Target, a death domain-containing protein from Amphimedon queenslandica: MAEGHQLNTYIRDLNTVLSNLSHFPKDKWRSFGLEAGLYEPTLSAIEANHRGDVEGCFRECVSLWLKKKDGVDKKGAPTWLRLGDILEEIGEKDLADEIRRHG

Starting design, a 93-residue minibinder: SLKEIEKLLEEIKNVIDEEFPDIKEFRESIEDLRNQFKAGDATFAIIQIDFFIDALKEFAKENPKYKKGANKLVKLNEKLLKKYKELAKKLSQ

Predicted structure:
Amino acid sequence: MAEGHQLNTYIRDLNTVLSNLSHFPKDKWRSFGLEAGLYEPTLSAIEANHRGDVEGCFRECVSLWLKKKDGVDKKGAPTWLRLGDILEEIGEKDLADEIRRHG
Amino acid sequence: SLKEIEKLLEEIKNVIDEEFPDIKEFRESIEDLRNQFKAGDATFAIIQIDFFIDALKEFAKENPKYKKGANKLVKLNEKLLKKYKELAKKLSQ
């Protein structure tokens, strides 16, 4: 399937993506959300929902990105390659290189 | 409350086994939820279940053969989500 690289096609995509991001520095979750294209009101709601629990904040950022919240797919479909681009832009180049190998 | 969640997880597993025996991803997904239940991470479970509901709705649209089973899973997961939200609220008090 030509679009098998989209990360919102399969039921387990959230867990698959999160397991590959286990080394992501979770305190950078807001930077991740901004680069992915989430709006500031969305990020503020995430922070309020988790009360500074950066792990929860990051997990929700990833979930909302995969669900195309705020029209994030206008900046690129939620693919392994797009994830790598986001990670590189926020200074996580080694992880970005690893993530792009799935694509 | 915990027993209700465990019962719903078993019902979801049974529907997956009956309606989706050939789709490994569905079996793996319920095992993920059961592991999250054992770990006691209600916040992550809520995020995961909410994602599953949206994914199941899209699956039903794209796979009419499985629409009945997928809609049954949506209903069970909506009940599960409600129970987990109730649990998370109690734990925050």
């Amino acid at each position: 399937m030509a679009e098998g690289h989209q990360l919102n096609t399969y039921i387990r995509d959230l867990n698959t993506v999160l397991s590959n991001l286990s080394h992501f520095p979770k305190d950078k979750w807001r930077s991740f959300g901004l680069e992915a294209g989430l709006y500031e009101p969305t990020l503020s709601a995430i922070e309020a929902n988790h009360r500074g629990d950066v792990e929860g904040c990051f997990r929700e950022c990833v979930s909302l990105w995969l669900k195309k919240k705020d029209g994030v797919d206008k900046k690129g479909a939620p693919t392994w390659l797009r994830l790598g681009d986001i990670l590189e832009e926020i200074g996580e180049k080694d992880l970005a290189d690893e993530i792009r190998r799935h694509g | 409350s915990l027993k209700e969640i465990e019962k719903l997880l078993e019902e979801i597993k049974n529907v997956i086994d009956e309606e989706f025996p050939d789709i490994k991803e569905f079996r793996e997904s319920i095992e993920d939820l059961r592991n999250q239940f054992k770990a006691g991470d209600a916040t992550f479970a809520i995020i995961q279940i909410d994602f599953f509901i949206d994914a199941l709705k899209e699956f039903a649209k794209e796979n009419p053969k499985y629409k009945k089973g997928a809609n049954k899973l949506v209903k069970l997961n909506e009940k599960l989500l409600k129970k987990y939200k109730e649990l998370a609220k109690k734990l925050s008090q």

The site on the target comprises a loop bearing Tyr10 and Ile11, the helical stretch from Arg12 to Leu18, and a helical surface presenting Arg59, Glu60, Leu66 and Lys67. The binder faces it mainly with helices 2 and 3. All structures and binding outcomes described here are computed rather than measured. Each mutant is compared with the baseline, the best design up to that point, and its changes are kept only where stated.

## Mutant 1: F52Q

Binder Phe52, in helix 3, rests against target Ile11. The predicted verdict on F52Q is beneficial, and this mutant becomes the baseline. Gln52 still touches Ile11, while binder Ser29 gains contact with target Arg12 and binder Phe51 with target Asp13. A slimmer, more flexible side chain may let its neighbours settle closer.

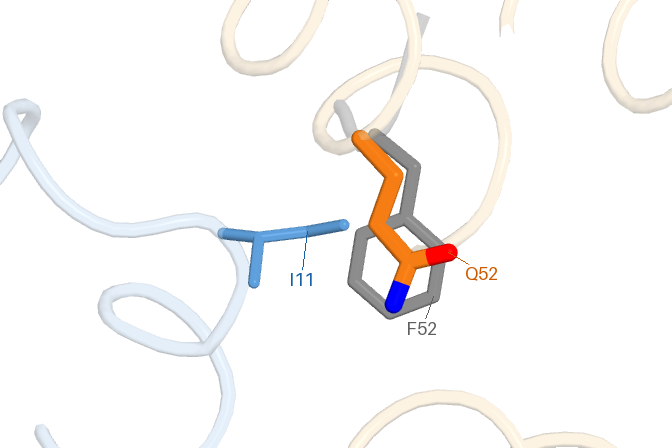
F52Q beside target Ile11, with the old side chain in gray, the new one in orange and the target residue in blue. Here and below, any dashes link polar atoms that lie close in one sampled model; only those that persist from model to model count as bonds in the text.

## Mutant 2: D32N and F51L

Binder Asp32, in helix 2, forms a salt bridge with target Arg12 and a hydrogen bond to Asn15. Binder Phe51, in helix 3, contacts target Asp13, Leu14, Leu66 and Lys67. When both changes are applied, binding is expected to weaken sharply. No reliable complex emerges. Loss of the charge, the broad ring or both could be responsible.

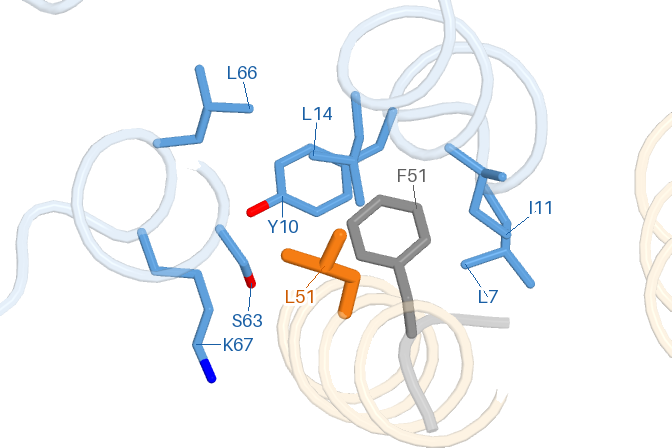
F51L among target Tyr10, Ile11, Leu14, Leu66 and Lys67.

## Mutant 3: F44L and Q52W

In binder helix 3, Phe44 lies against target Leu18 and Arg59, and Gln52 against target Ile11. Introducing F44L and Q52W is predicted to lower binding greatly. Leu44 no longer reaches Leu18, while Trp52 stays on Ile11. Binder Phe51 picks up target Tyr10 and Ser63, but binder Glu25 loses its contact with target Ile11 and its hydrogen bonds to the Ile11 and Arg12 backbone. The bulky indole may shift the interface, although its effect cannot be separated from that of F44L.

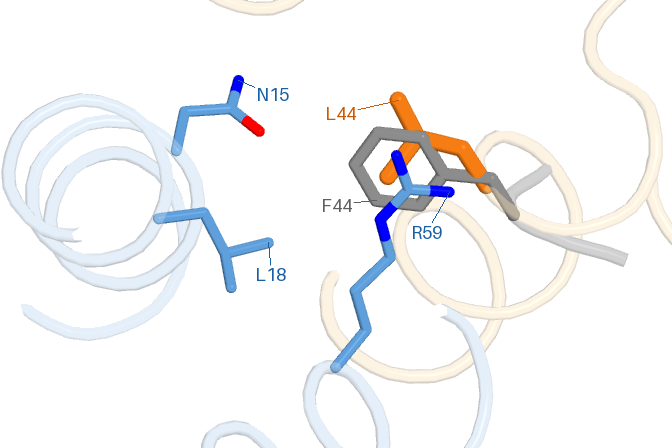
F44L with target Asn15, Leu18 and Arg59.

## Mutant 4: D54Q and L56I

Further along binder helix 3, Asp54 pairs with target Lys67 and Leu56 touches target Ile11. The mutant carrying D54Q and L56I binds much worse in the model. Its placement is uncertain, so contacts offer no explanation. One possibility is that isoleucine, which branches close to the backbone, fits poorly beside Ile11.

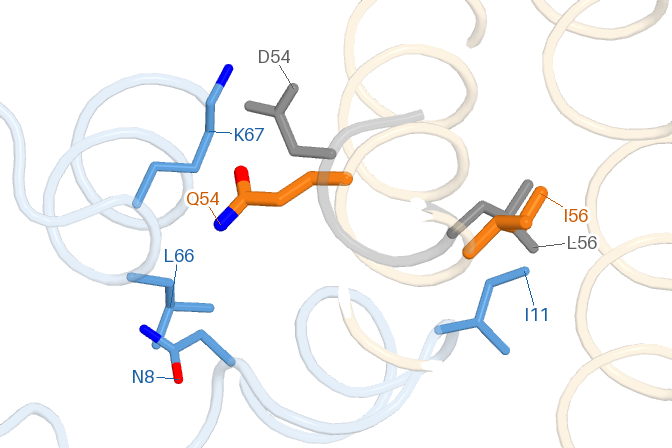
D54Q and L56I laid onto the earlier design's pose, with target Asn8, Ile11, Leu66 and Lys67.

## Mutant 5: E28R

Binder Glu28, in helix 2, lies along target Arg12 and forms a salt bridge with it. The computed verdict on E28R is strongly detrimental. The binder has no well-defined position on the target, probably because an attractive pair has become two repelling positive charges.

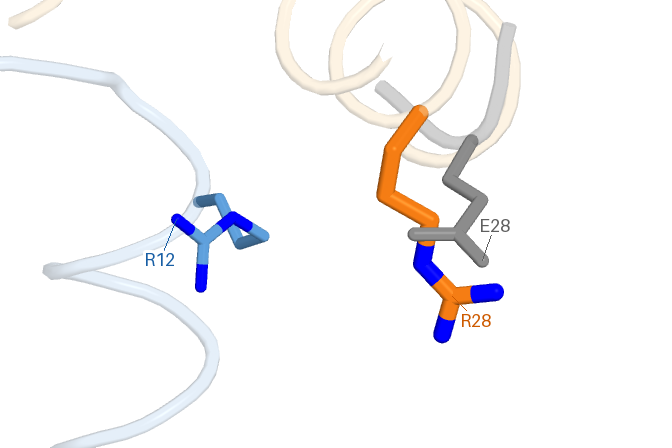
E28R beside target Arg12.

## Mutant 6: F44D

Binder Phe44 spans target Leu18 and Arg59. When F44D is applied, the modelled association weakens. Asp44 keeps contact with Arg59 and adds a salt bridge to it, but loses Leu18. The new charge pair apparently does not repay the lost hydrophobic packing.

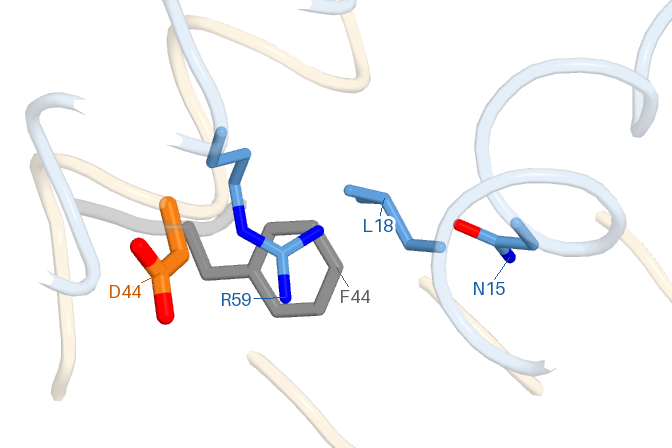
F44D with target Asn15, Leu18 and Arg59.

## Mutant 7: F51M

The ring of binder Phe51 sits among target Asp13, Leu14, Leu66 and Lys67. Introducing F51M is expected to reduce binding severely. No dependable binding mode is found. Methionine is also nonpolar, which suggests that this spot needs the flat, rigid shape of the ring as well as its hydrophobicity.

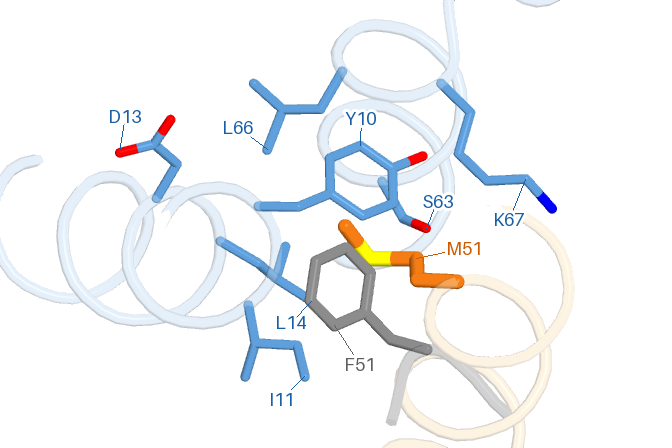
F51M among target Tyr10, Ile11, Asp13, Leu14, Leu66 and Lys67.

## Mutant 8: S29G and I47S

Binder Ser29, in helix 2, touches target Ile11 and Arg12, and binder Ile47, in helix 3, touches target Glu60. With S29G and I47S, predicted binding is far poorer. The complex cannot be modelled with confidence. Both changes remove packing surface, and glycine can destabilize a helix, so either may contribute.

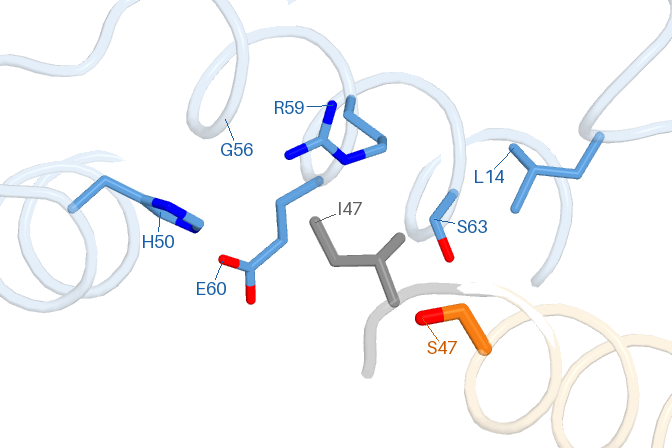
I47S with target Leu14, His50, Gly56, Arg59, Glu60 and Ser63.

## Mutant 9: L56M

Binder Leu56 is one of several side chains around target Ile11. The prediction rates L56M as highly detrimental. No trustworthy arrangement of the two proteins results. Leucine's compact shape may support this cluster better than the longer, more mobile methionine.

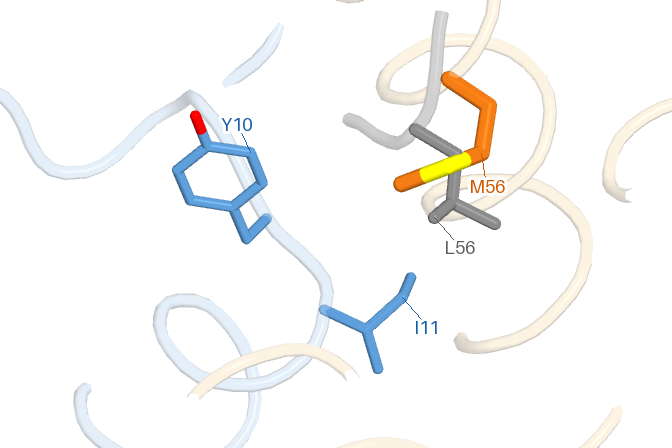
L56M with target Tyr10 and Ile11.

## Mutant 10: S1D and A55V

Binder Ser1, at the N-terminus, has no persistent target contact, while Ala55, in helix 3, touches target Ile11. When S1D and A55V are applied, binding is predicted to strengthen greatly, and both enter the baseline. Val55 reaches target Tyr10 as well as Ile11. Binder Phe51 gains target Asn8, and binder Ser29 loses target Arg12. Since Asp1 also makes no lasting contact, fuller packing by valine is the likelier cause, although neither change is tested alone.

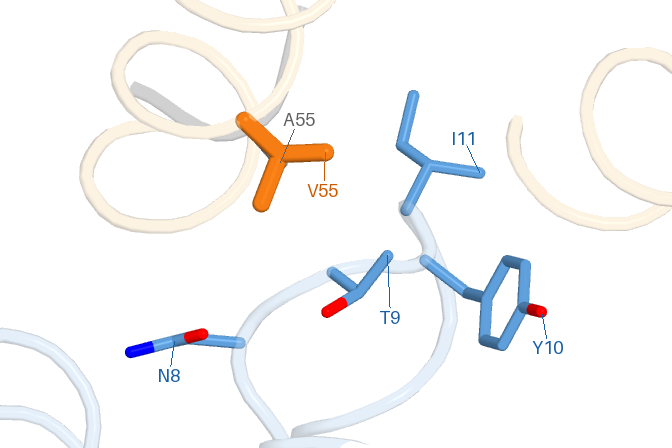
A55V with target Asn8, Thr9, Tyr10 and Ile11.

## Mutant 11: E25D and Q48L

In this baseline, binder Glu25, in helix 2, touches target Tyr10, and binder Gln48, in helix 3, hydrogen-bonds to target Asn15. Introducing E25D and Q48L raises computed binding, and both are carried forward. Asp25 contacts target Tyr10 and Ile11 and hydrogen-bonds to the backbone of Ile11 and Arg12. Leu48 trades the hydrogen bond for packing against target Leu14 and Asn15, and binder Asp32 now also presses against Asn15. A shorter acid suited to the backbone and added nonpolar contact may both help.

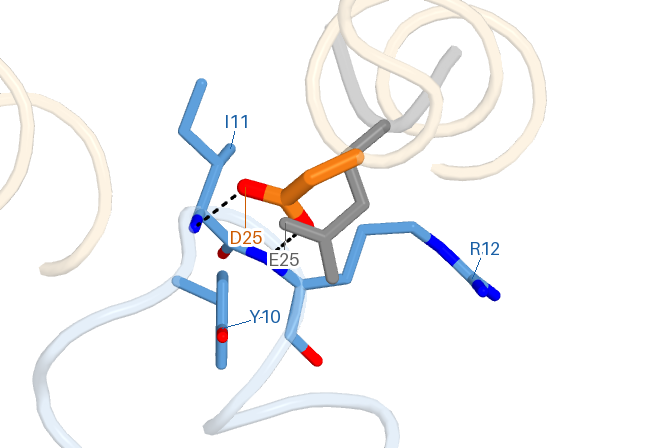
E25D with target Tyr10, Ile11 and Arg12.

## Mutant 12: F51L and D54E

Binder Phe51 now contacts target Asn8, Asp13, Leu14, Leu66 and Lys67, and binder Asp54 lies against that lysine in a salt bridge. The mutant with F51L and D54E is expected to bind much less well. Its orientation on the target is unresolved. Glutamate preserves the charge, so the missing ring is the more plausible cause, in keeping with F51M.

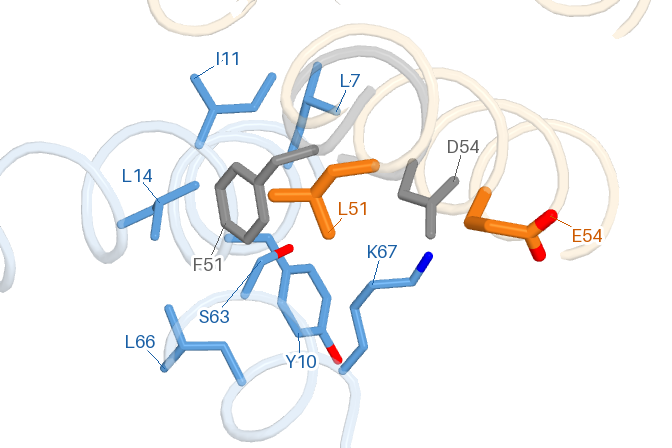
F51L and D54E with target Tyr10, Ile11, Leu14, Leu66 and Lys67.

## Mutant 13: L48M and D50K

Binder Leu48 meets target Leu14 and Asn15, and binder Asp50, in helix 3, forms a salt bridge with target Lys67. The modelled verdict on L48M with D50K is detrimental. Both new side chains only graze those partners, and binder Asp32 stops packing against Asn15. Looser packing and repulsion between the lysines are both plausible contributors.

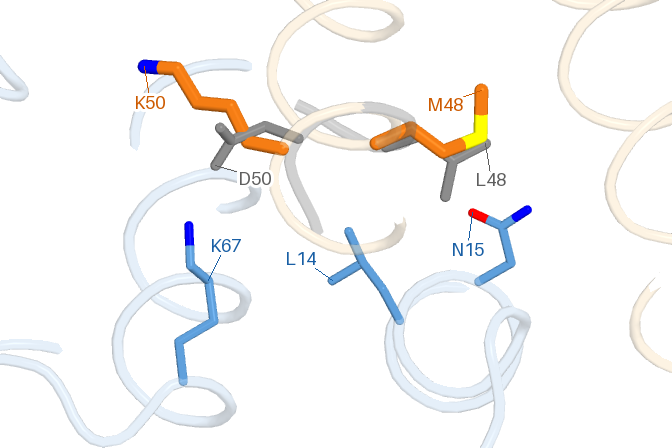
L48M and D50K with target Leu14, Asn15 and Lys67.

## Mutant 14: T43N and D54S

Binder Thr43, in helix 3, makes marginal contact with target His50, and binder Asp54 pairs with target Lys67. When T43N and D54S are applied, predicted binding stays about the same, and the baseline is retained. Asn43 has no consistent partner, while Ser54 still touches Lys67 without the salt bridge. That bridge appears dispensable, perhaps because binder Asp50 also pairs with the lysine.

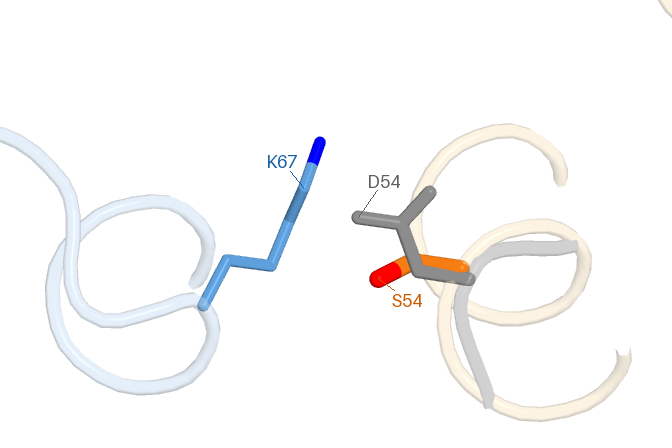
D54S beside target Lys67.

## Mutant 15: F51L and V55I

Binder Phe51 contacts target Asn8, Asp13, Leu14, Leu66 and Lys67, and binder Val55 covers target Tyr10 and Ile11. Introducing F51L and V55I is predicted to cut binding steeply. No convincing complex forms in the model. As every earlier replacement of Phe51 gives the same result, this says little about Ile55.

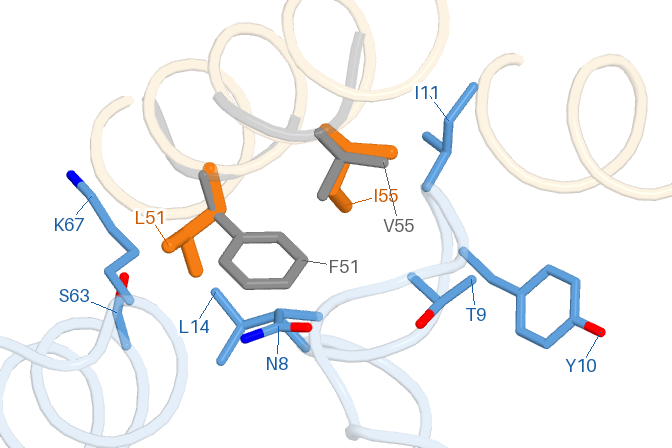
F51L and V55I laid onto the earlier design's pose, with target Asn8, Tyr10, Ile11, Leu14 and Lys67.

## Mutant 16: F26W and F44E

Binder Phe26, in helix 2, touches target Ile11, and binder Phe44 touches target Leu18 and Arg59. With F26W and F44E, computed binding is far weaker. Glu44 forms a salt bridge with Arg59 but gives up Leu18, as Asp44 does. Trp26 keeps Ile11, whereas binder Ser29 loses it. Crowding by tryptophan may compound the loss of hydrophobic contact.

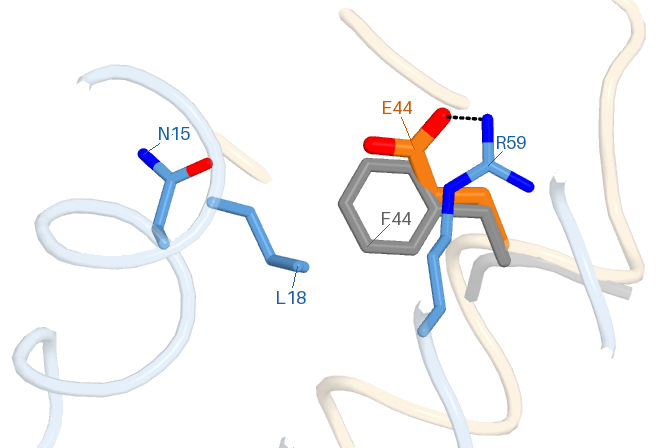
F44E with target Asn15, Leu18 and Arg59.

## Mutant 17: Q52Y and L56M

Binder Gln52 and Leu56 both border target Ile11. The prediction judges Q52Y with L56M detrimental. Both replacements still reach Ile11, but binder Asp32 and Leu48 lose their packing against target Asn15. Altered bulk near Ile11 may shift the helices, though neither change can be singled out.

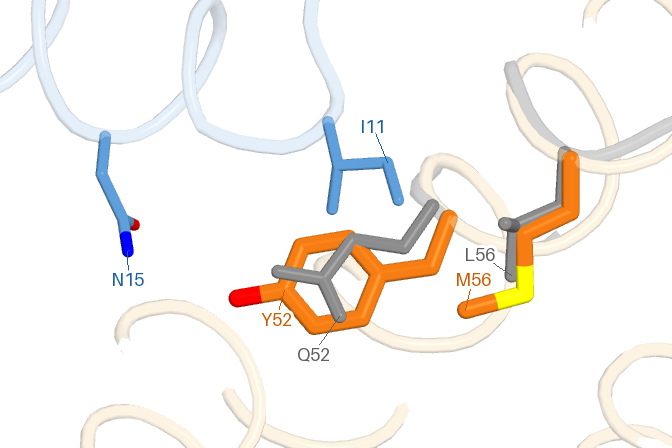
Q52Y and L56M with target Ile11 and Asn15.

## Mutant 18: F26H and F51Y

Binder Phe26 adjoins target Ile11, and binder Phe51 meets target Asn8, Asp13, Leu14, Leu66 and Lys67. When F26H and F51Y are applied, affinity is expected to fall sharply. His26 retains Ile11 and Tyr51 retains all but Asp13, while binder Leu48 loses target Asn15. These modest shifts do not fully explain the drop, which may reflect the cost of burying more polar rings.

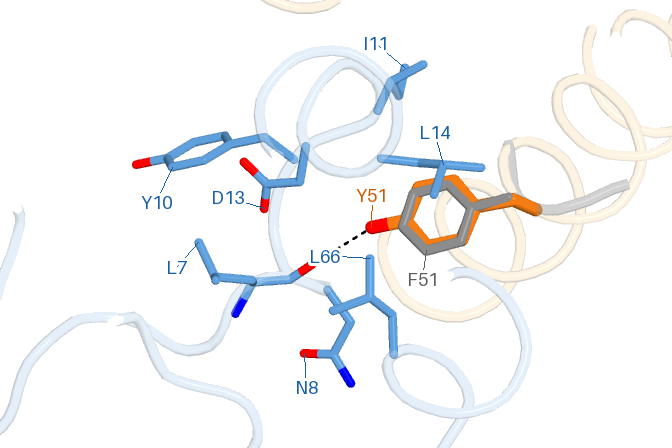
F51Y among target Asn8, Tyr10, Ile11, Asp13, Leu14 and Leu66.

## Mutant 19: D25K and D41N

Binder Asp25 contacts target Tyr10 and Ile11 and hydrogen-bonds to the Ile11 and Arg12 backbone. Binder Asp41, in a loop, forms a salt bridge with target Arg59. Introducing D25K and D41N greatly lowers modelled binding. Lys25 keeps only Tyr10, and Asn41 scarcely reaches Arg59. Lysine's side chain cannot accept the hydrogen bonds and asparagine has no charge, so both losses probably matter.

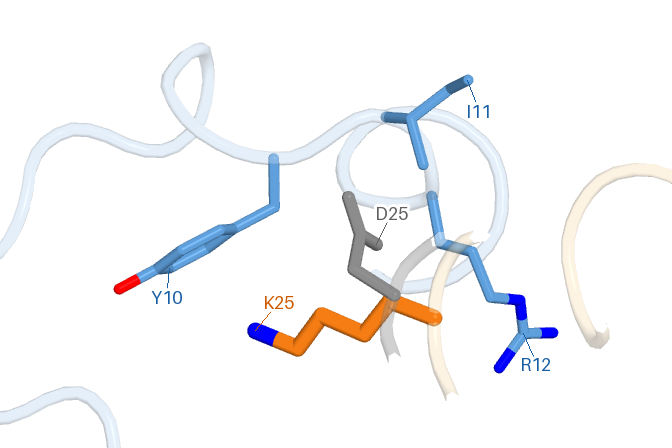
D25K with target Tyr10, Ile11 and Arg12.

## Final design

The best design is mutant 11, which carries S1D, E25D, Q48L, F52Q and A55V. Its interface is modelled with confidence, and it is predicted to bind far better than the starting design.

Final sequence: DLKEIEKLLEEIKNVIDEEFPDIKDFRESIEDLRNQFKAGDATFAIILIDFQIDVLKEFAKENPKYKKGANKLVKLNEKLLKKYKELAKKLSQ

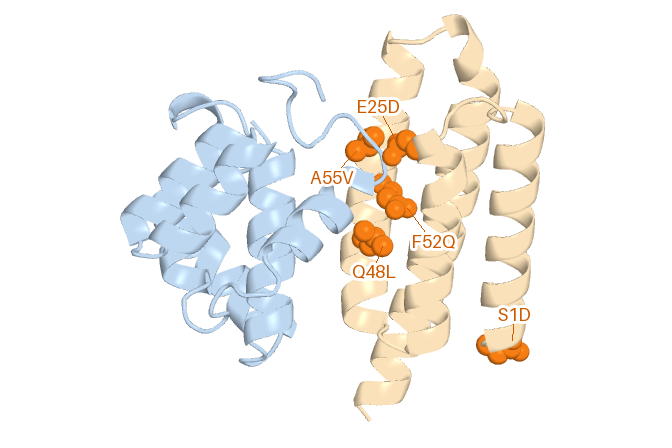
The whole final complex, with the target in pale blue, the binder in pale orange and side chains that differ from the start as orange spheres.

## Preferences of the target

The predictions favor a closely fitted hydrophobic centre. Binder position 51 is best as phenylalanine, against target Leu14, Leu66 and Lys67, as is position 44, where the ring reaches target Leu18. Around target Ile11, the preferred binder set is Phe26, Ser29, Gln52, Val55 and Leu56, with Ile47 and Leu48 extending the packing along helix 3. Several of these preferences rest only on paired changes.

Around that centre, the predictions favor acidic binder residues: Asp25 for the backbone of target Ile11 and Arg12, Glu28 and Asp32 for target Arg12, Asp41 for target Arg59, and Asp50 for target Lys67. The charge at binder position 54 appears optional. The models argue against placing positive charges opposite these basic residues, trading Phe44 for a salt bridge, putting an aromatic ring at position 52, or exchanging Phe51 or Leu56 even for similar hydrophobic side chains.